The target is the regulatory protein RecX from Xanthomonadales.

Target sequence: MKAEPTSGKPRRSAYAAAVALLAMREHSRMELEQKLGQRDYPADEIHQALDAMLEAGLLSDERAARARIVSGLRRGHGPARIRQSLQQAGLPADSSMTGDDDEAINWIEQARDVAERKFGTDAPVDYQEWARRARFLQSRGYDTPTIRKALPAVDSSG

Starting binder: MEEAVRRLERLVEAHPDDGSEAMEAARHVLRIYRVAKRSGRLSREEKREILRLIRKAVREAER

The predicted pose of the binder on its target:
């Protein structure tokens, strides 16, 4: 157990530390539990603080999941990466993965947009370039059927 | 102190459909401030720290 931060200055409460974290962005309950545990707050103090924050509406796993999905979409992440992000935060991945207004996300259009931002709209000149583009989308979390529908076919007309 | 909060409130209200990362952060920090202020559980120094985050949100949203 590490020493208290200062002998003449009280450490902020778990509640206050959690509010500061939440002020920066949404967090899941599990994320706050982990971060506050890393700061050596006792488990009972953490749980009491998080319960109070849930009751007050400061903490919401639903909002934390939505924030991760929105952020992932903005970063060009596909469903596999966003699912991994949700799972790492202890959030239900399958039931949370919707777009605005609970509309299904069109992953082919997302992959197409991401590829166009990275590579432009021109068709790949050969299969090596197509494969490089496909590997990029795969690293972003898109599956092979989606990638095939999103990428232009190799331009053999030249 | 309250000037930054009011400025952020006006900024958020002026852009209700702005889905940018900066504007979402602004709406988020404002909601946290309002709930935390109402609860009475934060010290004066902790409120000041949240207000610094509000000032940062105003700067980023105004770009």
């Amino acid at each position: 157990m590490k020493a208290e931060p200062t002998s003449g200055k009280p450490r902020r409460s778990a509640y206050a530390a959690a509010v500061a974290l939440l002020a920066m962005r949404e967090h899941s309950r599990m994320e706050l539990e982990q971060k506050l545990g890393q700061r050596d707050y006792p488990a009972d103090e953490i749980h009491q603080a998080l319960d109070a924050m849930l009751e007050a509406g400061l903490l919401s796993d639903e909002r934390a999941a939505r924030a991760r999905i929105v952020s992932g979409l903005r970063r060009g992440h596909g469903p596999a990466r966003i699912r991994q992000s949700l799972q790492q935060a202890g959030l239900p991945a399958d039931s949370s993965m919707t777009g605005d207004d609970d509309e299904a996300i069109n992953w082919i259009e997302q992959a197409r947009d991401v590829a166009e931002r990275k590579f432009g709209t021109d068709a790949p000149v050969d299969y090596q370039e197509w494969a490089r583009r496909a590997r990029f989308l795969q690293s972003r979390g898109y599956d092979t059927p989606t990638i095939r529908k999103a990428l232009p076919a190799v331009d053999s007309s030249g | 102190m309250e000037e930054a909060v009011r400025r952020l409130e006006r900024l958020v209200e002026a852009h209700p459909d702005d889905g940018s990362e900066a504007m979402e952060a602004a709406r988020h920090v404002l909601r946290i401030y309002r709930v935390a202020k109402r609860s009475g559980r934060l010290s004066r120094e902790e409120k000041r720290e949240i207000l610094r985050l509000i000032r940062k949100a105003v700067r980023e949203a105004e770009r």

Every structure and every effect on binding described here is predicted by computation, not measured.

The first mutation is Ile32Val, and the predicted result is that binding improves. In the binder's second helix, Ile32 lies against the target's Leu22, Ala23 and Leu58. Valine, a carbon smaller, keeps Ala23 and Leu58, so it may simply fit this hydrophobic patch more comfortably. This becomes the working design.

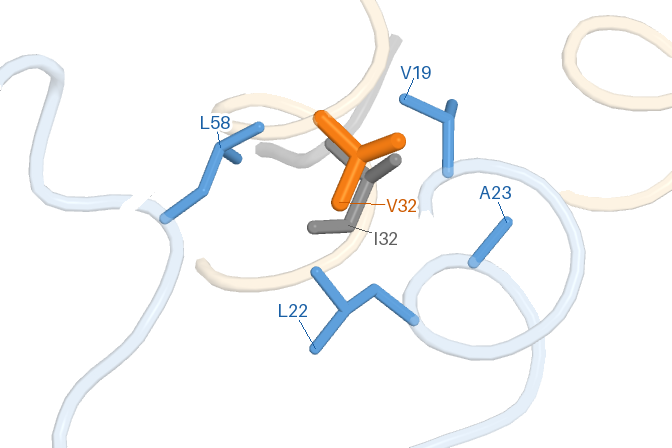
Ile32Val beside the target's Val19, Leu22, Ala23 and Leu58, with the old side chain gray, the new one orange and target residues blue. These views use one predicted model apiece and draw its polar contacts as dashes; the text counts only contacts that most of the models share.

The calculations indicate that Val29Ala favors complex formation. Val29, on the same helix, only grazes the target's Ala23, whereas alanine settles against it. The binder's Ala36 now reaches the target's Val19, and its Ser39 hydrogen-bonds to Tyr15, although its His28 loses a hydrogen bond to Glu26. The gain may come from this reseating of the helix, and we keep the mutation.

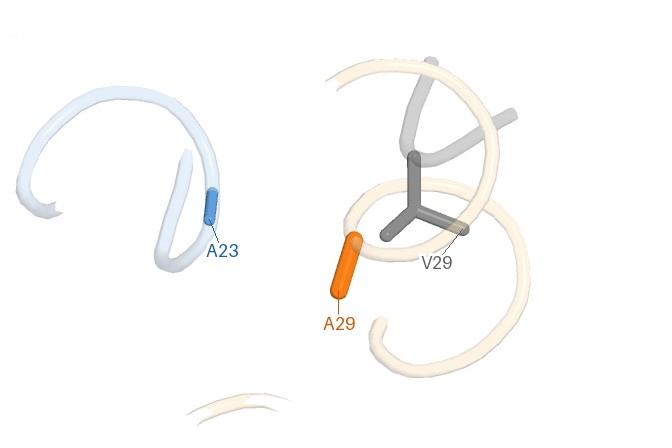
Val29Ala next to the target's Ala23.

According to the prediction, Glu21Asp makes the binder no better or worse at holding the target. Either acid, near the start of the second helix, only brushes the target's Arg74, so shortening it presumably has little to disturb. Glu21 stays.

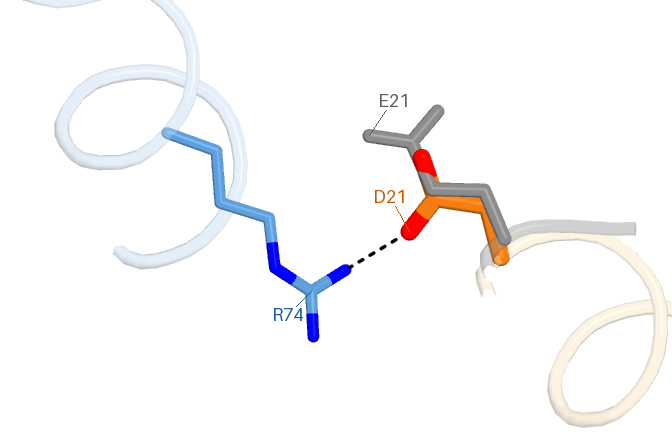
Glu21Asp near the target's Arg74.

The Val35Ile form is predicted to perform on a par with the working design. Val35, farther along that helix, rests on the target's Leu58, and isoleucine extends to Ala56 as well. The extra carbon fits but brings no evident benefit, so it is not adopted here.

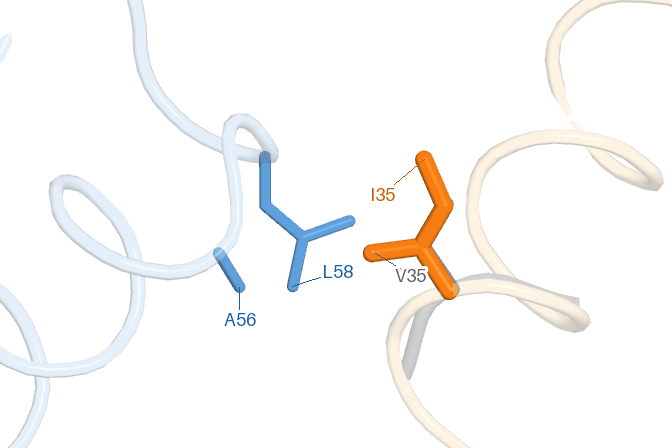
Val35Ile with the target's Ala56 and Leu58.

With Glu24Asp + Arg41Lys + Glu49Lys + Leu53Val, the complex is expected to form far less readily, and no reliable pose emerges. In the working design, the binder's Glu24 and Glu49 form salt bridges to the target's Arg74 and Arg12, while its Arg41 lies on Tyr15 and Ala52 and its Leu53 on Ala20. Putting lysine opposite Arg12 is an obvious suspect, but we cannot separate the changes.

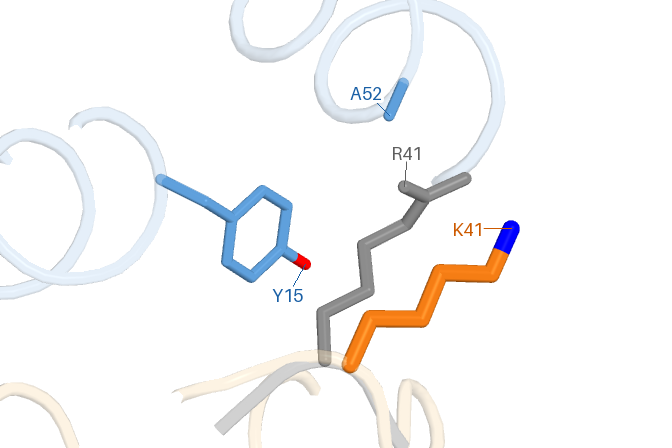
Arg41Lys by the target's Tyr15 and Ala52, with the variant laid onto the earlier design's pose.

For Ile50Val, the takeaway is that predicted binding deteriorates. Position 50, in the binder's third helix, touches the target's Val19 with either residue. The partner is unchanged, so the contacts do not explain the loss, though valine may fill the space less well.

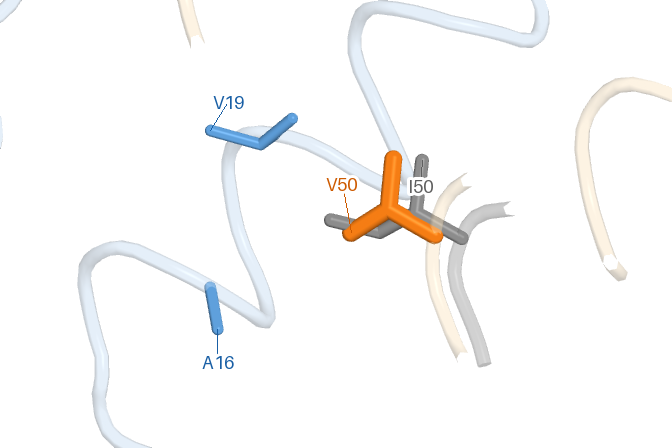
Ile50Val near the target's Ala16 and Val19.

The calculations suggest that Glu21Tyr strongly disfavors the complex. Where glutamate only skimmed the target's Arg74, the ring lies across Val70, Ser71 and Arg74. However, the binder's Glu24 loses its salt bridge to Arg74, and its His28 and Ala29 leave the target's Ala23, even as His28 gains hydrogen bonds nearby. The bulky ring seems to win its contacts by shifting the helix out of a better position.

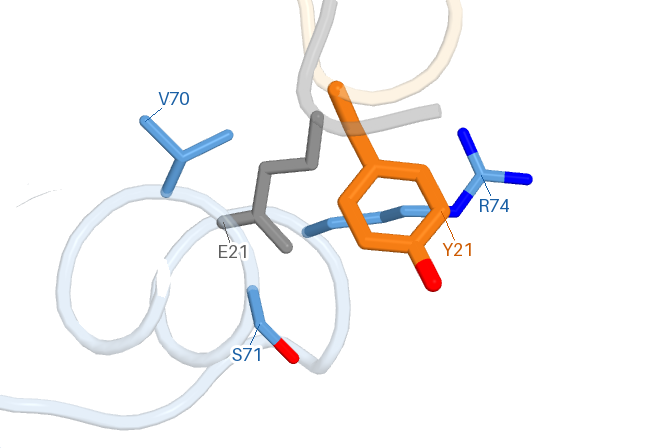
Glu21Tyr with the target's Val70, Ser71 and Arg74, the old binder laid onto the new pose.

Glu24Leu + Val32Ile + Glu46His + Glu49Phe is predicted to make the binder much worse at holding the target, with no trustworthy pose. Besides undoing Val32, it removes the acids that pair with the target's Arg74 and Arg12. It also replaces Glu46, which hydrogen-bonds from the third helix to the target's Ser13 and lies against Arg12 and Ala16. Losing these polar partners plausibly hurts, though no single mutation can be blamed.

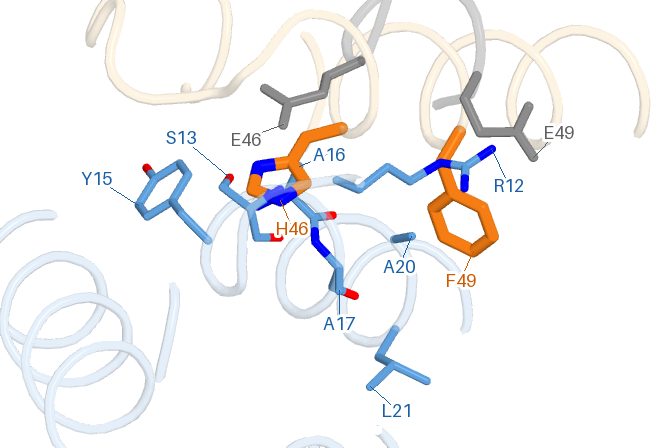
Glu46His and Glu49Phe near the target's Arg12, Ser13, Ala16 and Ala20, with the variant laid onto the earlier design's pose.

In the model, Ala29Trp + Val32Tyr + Leu42Met + Leu53Ile performs far worse than the working design and finds no convincing placement. The binder's Ala29 and Val32 sit against the target's Ala23, where large aromatic rings probably lack room. The changes at Leu42, on the target's Tyr15 and Ala16, and at Leu53, on Ala20, could also contribute.

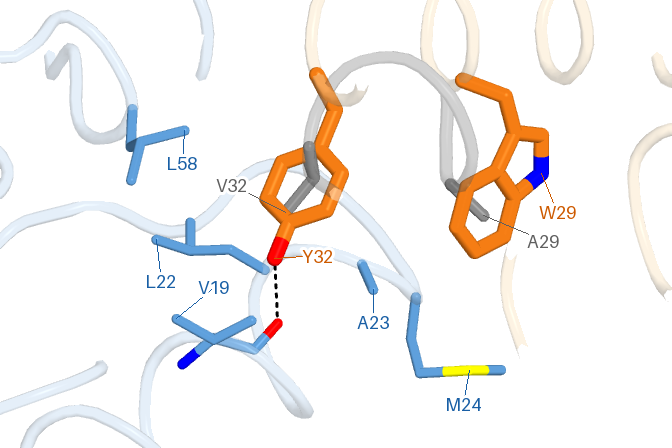
Val32Tyr and Ala29Trp facing the target's Val19, Leu22, Ala23, Met24 and Leu58.

If the binder carries His28Glu, the complex is predicted to form much less readily. His28, midway along the second helix, hydrogen-bonds to the backbone of the target's Leu22 and nestles against Ala23, Arg25 and Glu26. Glutamate cannot ordinarily donate that bond and would bring negative charge close to Glu26, which may be why no dependable pose remains.

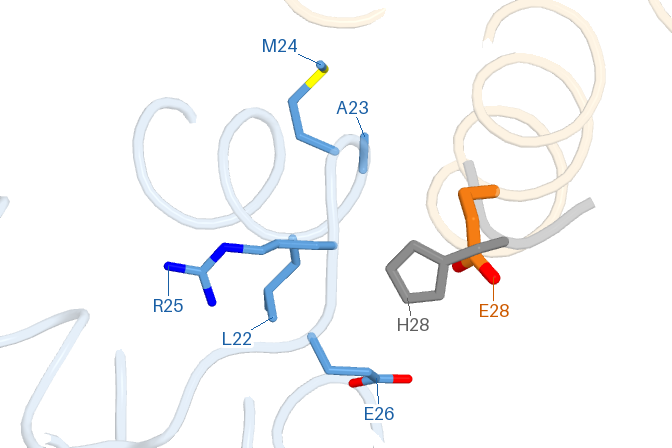
His28Glu beside the target's Leu22, Ala23, Met24, Arg25 and Glu26.

The upshot of Glu46Asp is weaker predicted binding. Aspartate keeps the target's Ala16 and gains a salt bridge to Arg12, but loses glutamate's hydrogen bonds to the side chain and backbone of Ser13. The binder's Arg41 also slips off the target's Ala52. Reaching Ser13 appears to be worth more than the new charge pair.

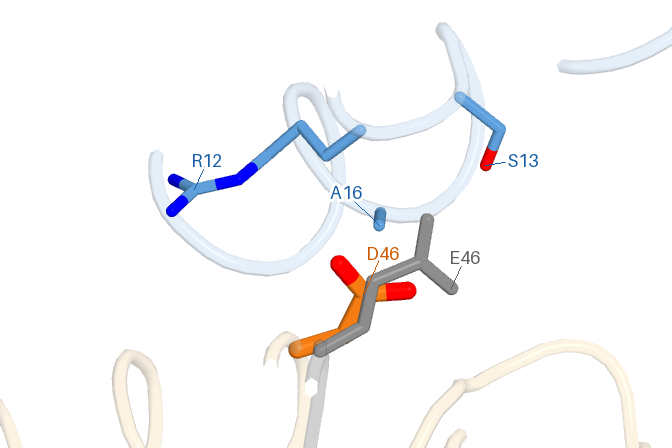
Glu46Asp with the target's Arg12, Ser13 and Ala16.

By our calculations, Glu46Ala heavily disfavors the complex, leaving its geometry uncertain. Alanine offers neither hydrogen bonds to the target's Ser13 nor charge to complement Arg12. Aspartate's milder loss suggests that an acid here matters, and that glutamate's length adds to its value.

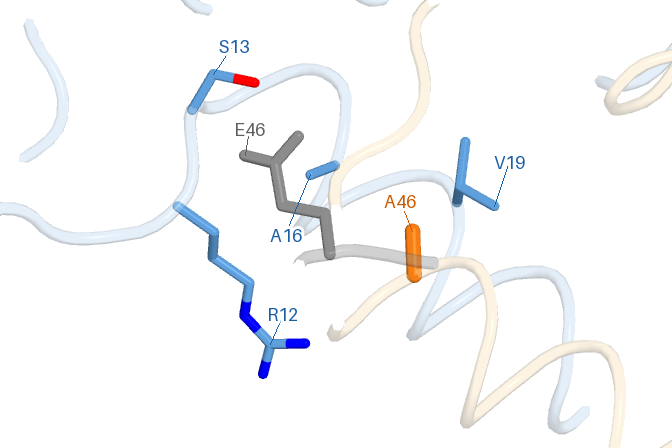
Glu46Ala near the target's Arg12, Ser13, Ala16 and Val19.

According to the prediction, Val5Ala + Ala29Ile + Glu46Asp + Ile50Leu leaves the binder about as good at holding the target. Position 5, in the first helix, makes no lasting contact either way. Ile29 still meets the target's Ala23, Leu50 still meets Val19, and Asp46 again trades Ser13 for a salt bridge to Arg12. Since Glu46Asp alone is unfavorable, something here apparently compensates, but the contacts do not reveal what. The working design is unchanged.

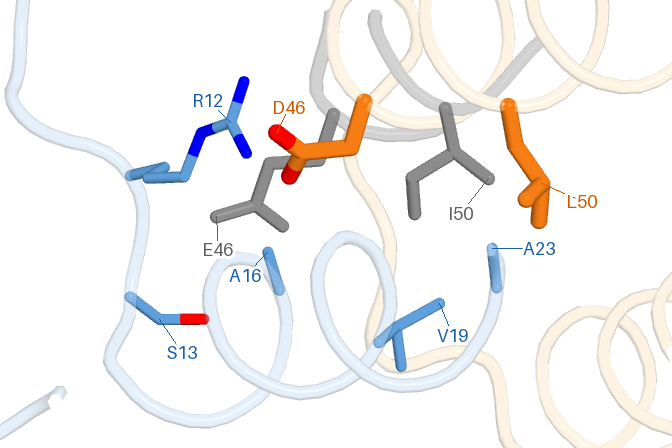
Glu46Asp and Ile50Leu with the target's Arg12, Ser13, Ala16, Val19 and Ala23.

The Arg41Asn form is computed to fare far worse than the working design, with no well-defined pose. Arg41, in the loop between the binder's second and third helices, lays its long side chain against the target's Tyr15 and Ala52. Asparagine is probably too short to cover that surface.

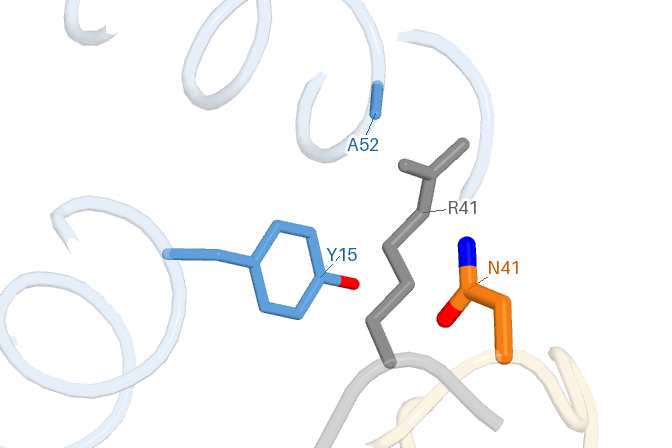
Arg41Asn by the target's Tyr15 and Ala52.

With Arg41Gly, the complex is expected to form far less readily, and the binder again cannot be placed reliably. Glycine removes the side chain that lay on the target's Tyr15 and Ala52, and may loosen the loop too. Both substitutions point to a need for arginine's reach or charge.

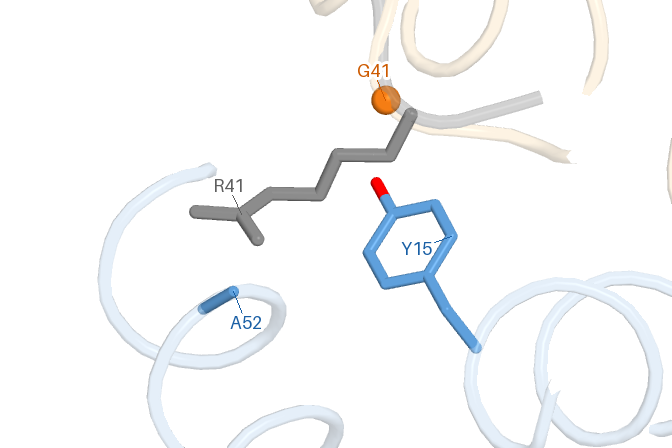
Arg41Gly by the target's Tyr15 and Ala52, with the variant laid onto the earlier design's pose.

For Leu42Val, predicted binding deteriorates sharply and no credible pose survives. Leu42, in the same loop, sits against the target's Tyr15 and Ala16. Valine is also hydrophobic, but it is shorter and branches next to the backbone, so it may miss that surface or distort the loop.

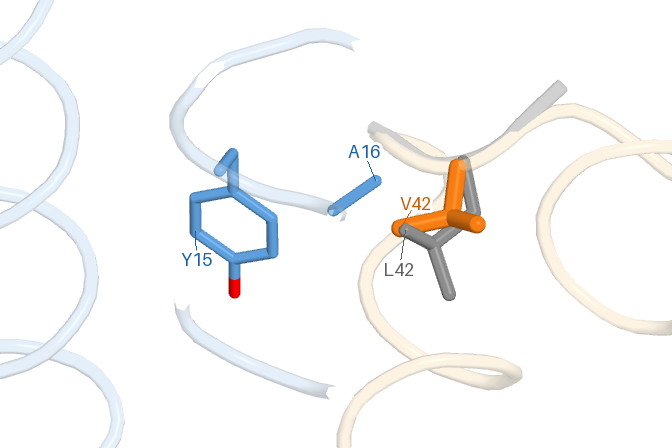
Leu42Val next to the target's Tyr15 and Ala16.

The calculations indicate that Ala25Lys + Val35Ile + Ser39Glu + Ile50Leu favors complex formation. Ala25 grazed the target's Ala23, while lysine has no stable partner. Ile35 spans the target's Ala56 and Leu58, Glu39 exchanges serine's hydrogen bond to Tyr15 for contact with Ala56, and Leu50 stays on Val19. Elsewhere, the binder's Gly19 backbone hydrogen-bonds to the target's Arg74, its Arg38 bonds to the Ala56 backbone, and its Glu45 forms a salt bridge with Lys9. These gains may outweigh the nonpolar contacts lost by the binder's Ala29, Ala36 and Arg41. Val35Ile was neutral alone and the others were not tested singly, so the credit goes to the set, which we keep.

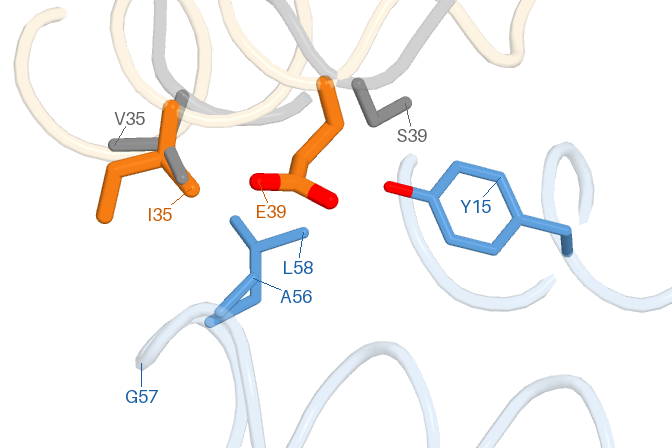
Val35Ile and Ser39Glu with the target's Tyr15, Ala56, Gly57 and Leu58.

This is the best design overall, carrying Ala25Lys + Val29Ala + Ile32Val + Val35Ile + Ser39Glu + Ile50Leu. It is predicted to bind far better than the starting binder, with a confidently modelled interface.

Final binder: MEEAVRRLERLVEAHPDDGSEAMEKARHALRVYRIAKREGRLSREEKRELLRLIRKAVREAER

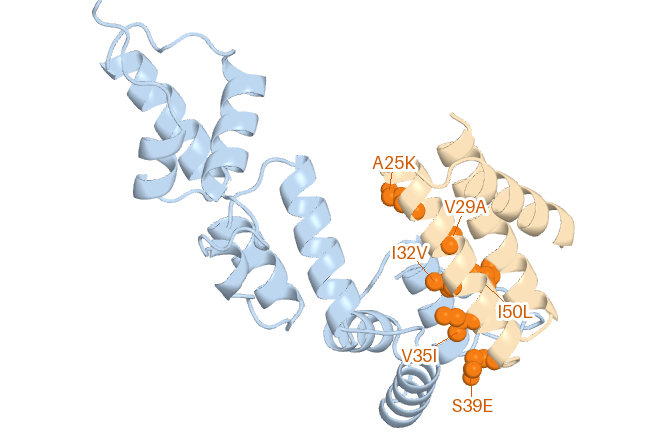
The whole final complex, with the target pale blue, the binder pale orange and side chains that differ from the start as orange spheres.

For RecX, the predictions favor modest aliphatic side chains at the center of the interface: binder Val32 and valine or isoleucine at 35 over the target's Ala23 and Leu58, and leucine or isoleucine at 50 over Val19. Alanine suits position 29, although isoleucine is tolerated in combination. The positions most clearly sensitive to single mutations are the binder's His28, bonding to the target's Leu22 backbone; its Arg41 and Leu42, covering Tyr15; and its Glu46, reaching Ser13. Around these, the favored design pairs binder Glu24, Glu45 and Glu49 with the target's Arg74, Lys9 and Arg12, and binder Arg31 with Glu26, though none of these pairs was tested alone.

The predictions argue against shortening residues 41, 42, 46 or 50 and against an acid at 28 or tyrosine at 21. Less certainly, they also argue against aromatics at 29 and 32 and against removing the acids that face the target's arginines.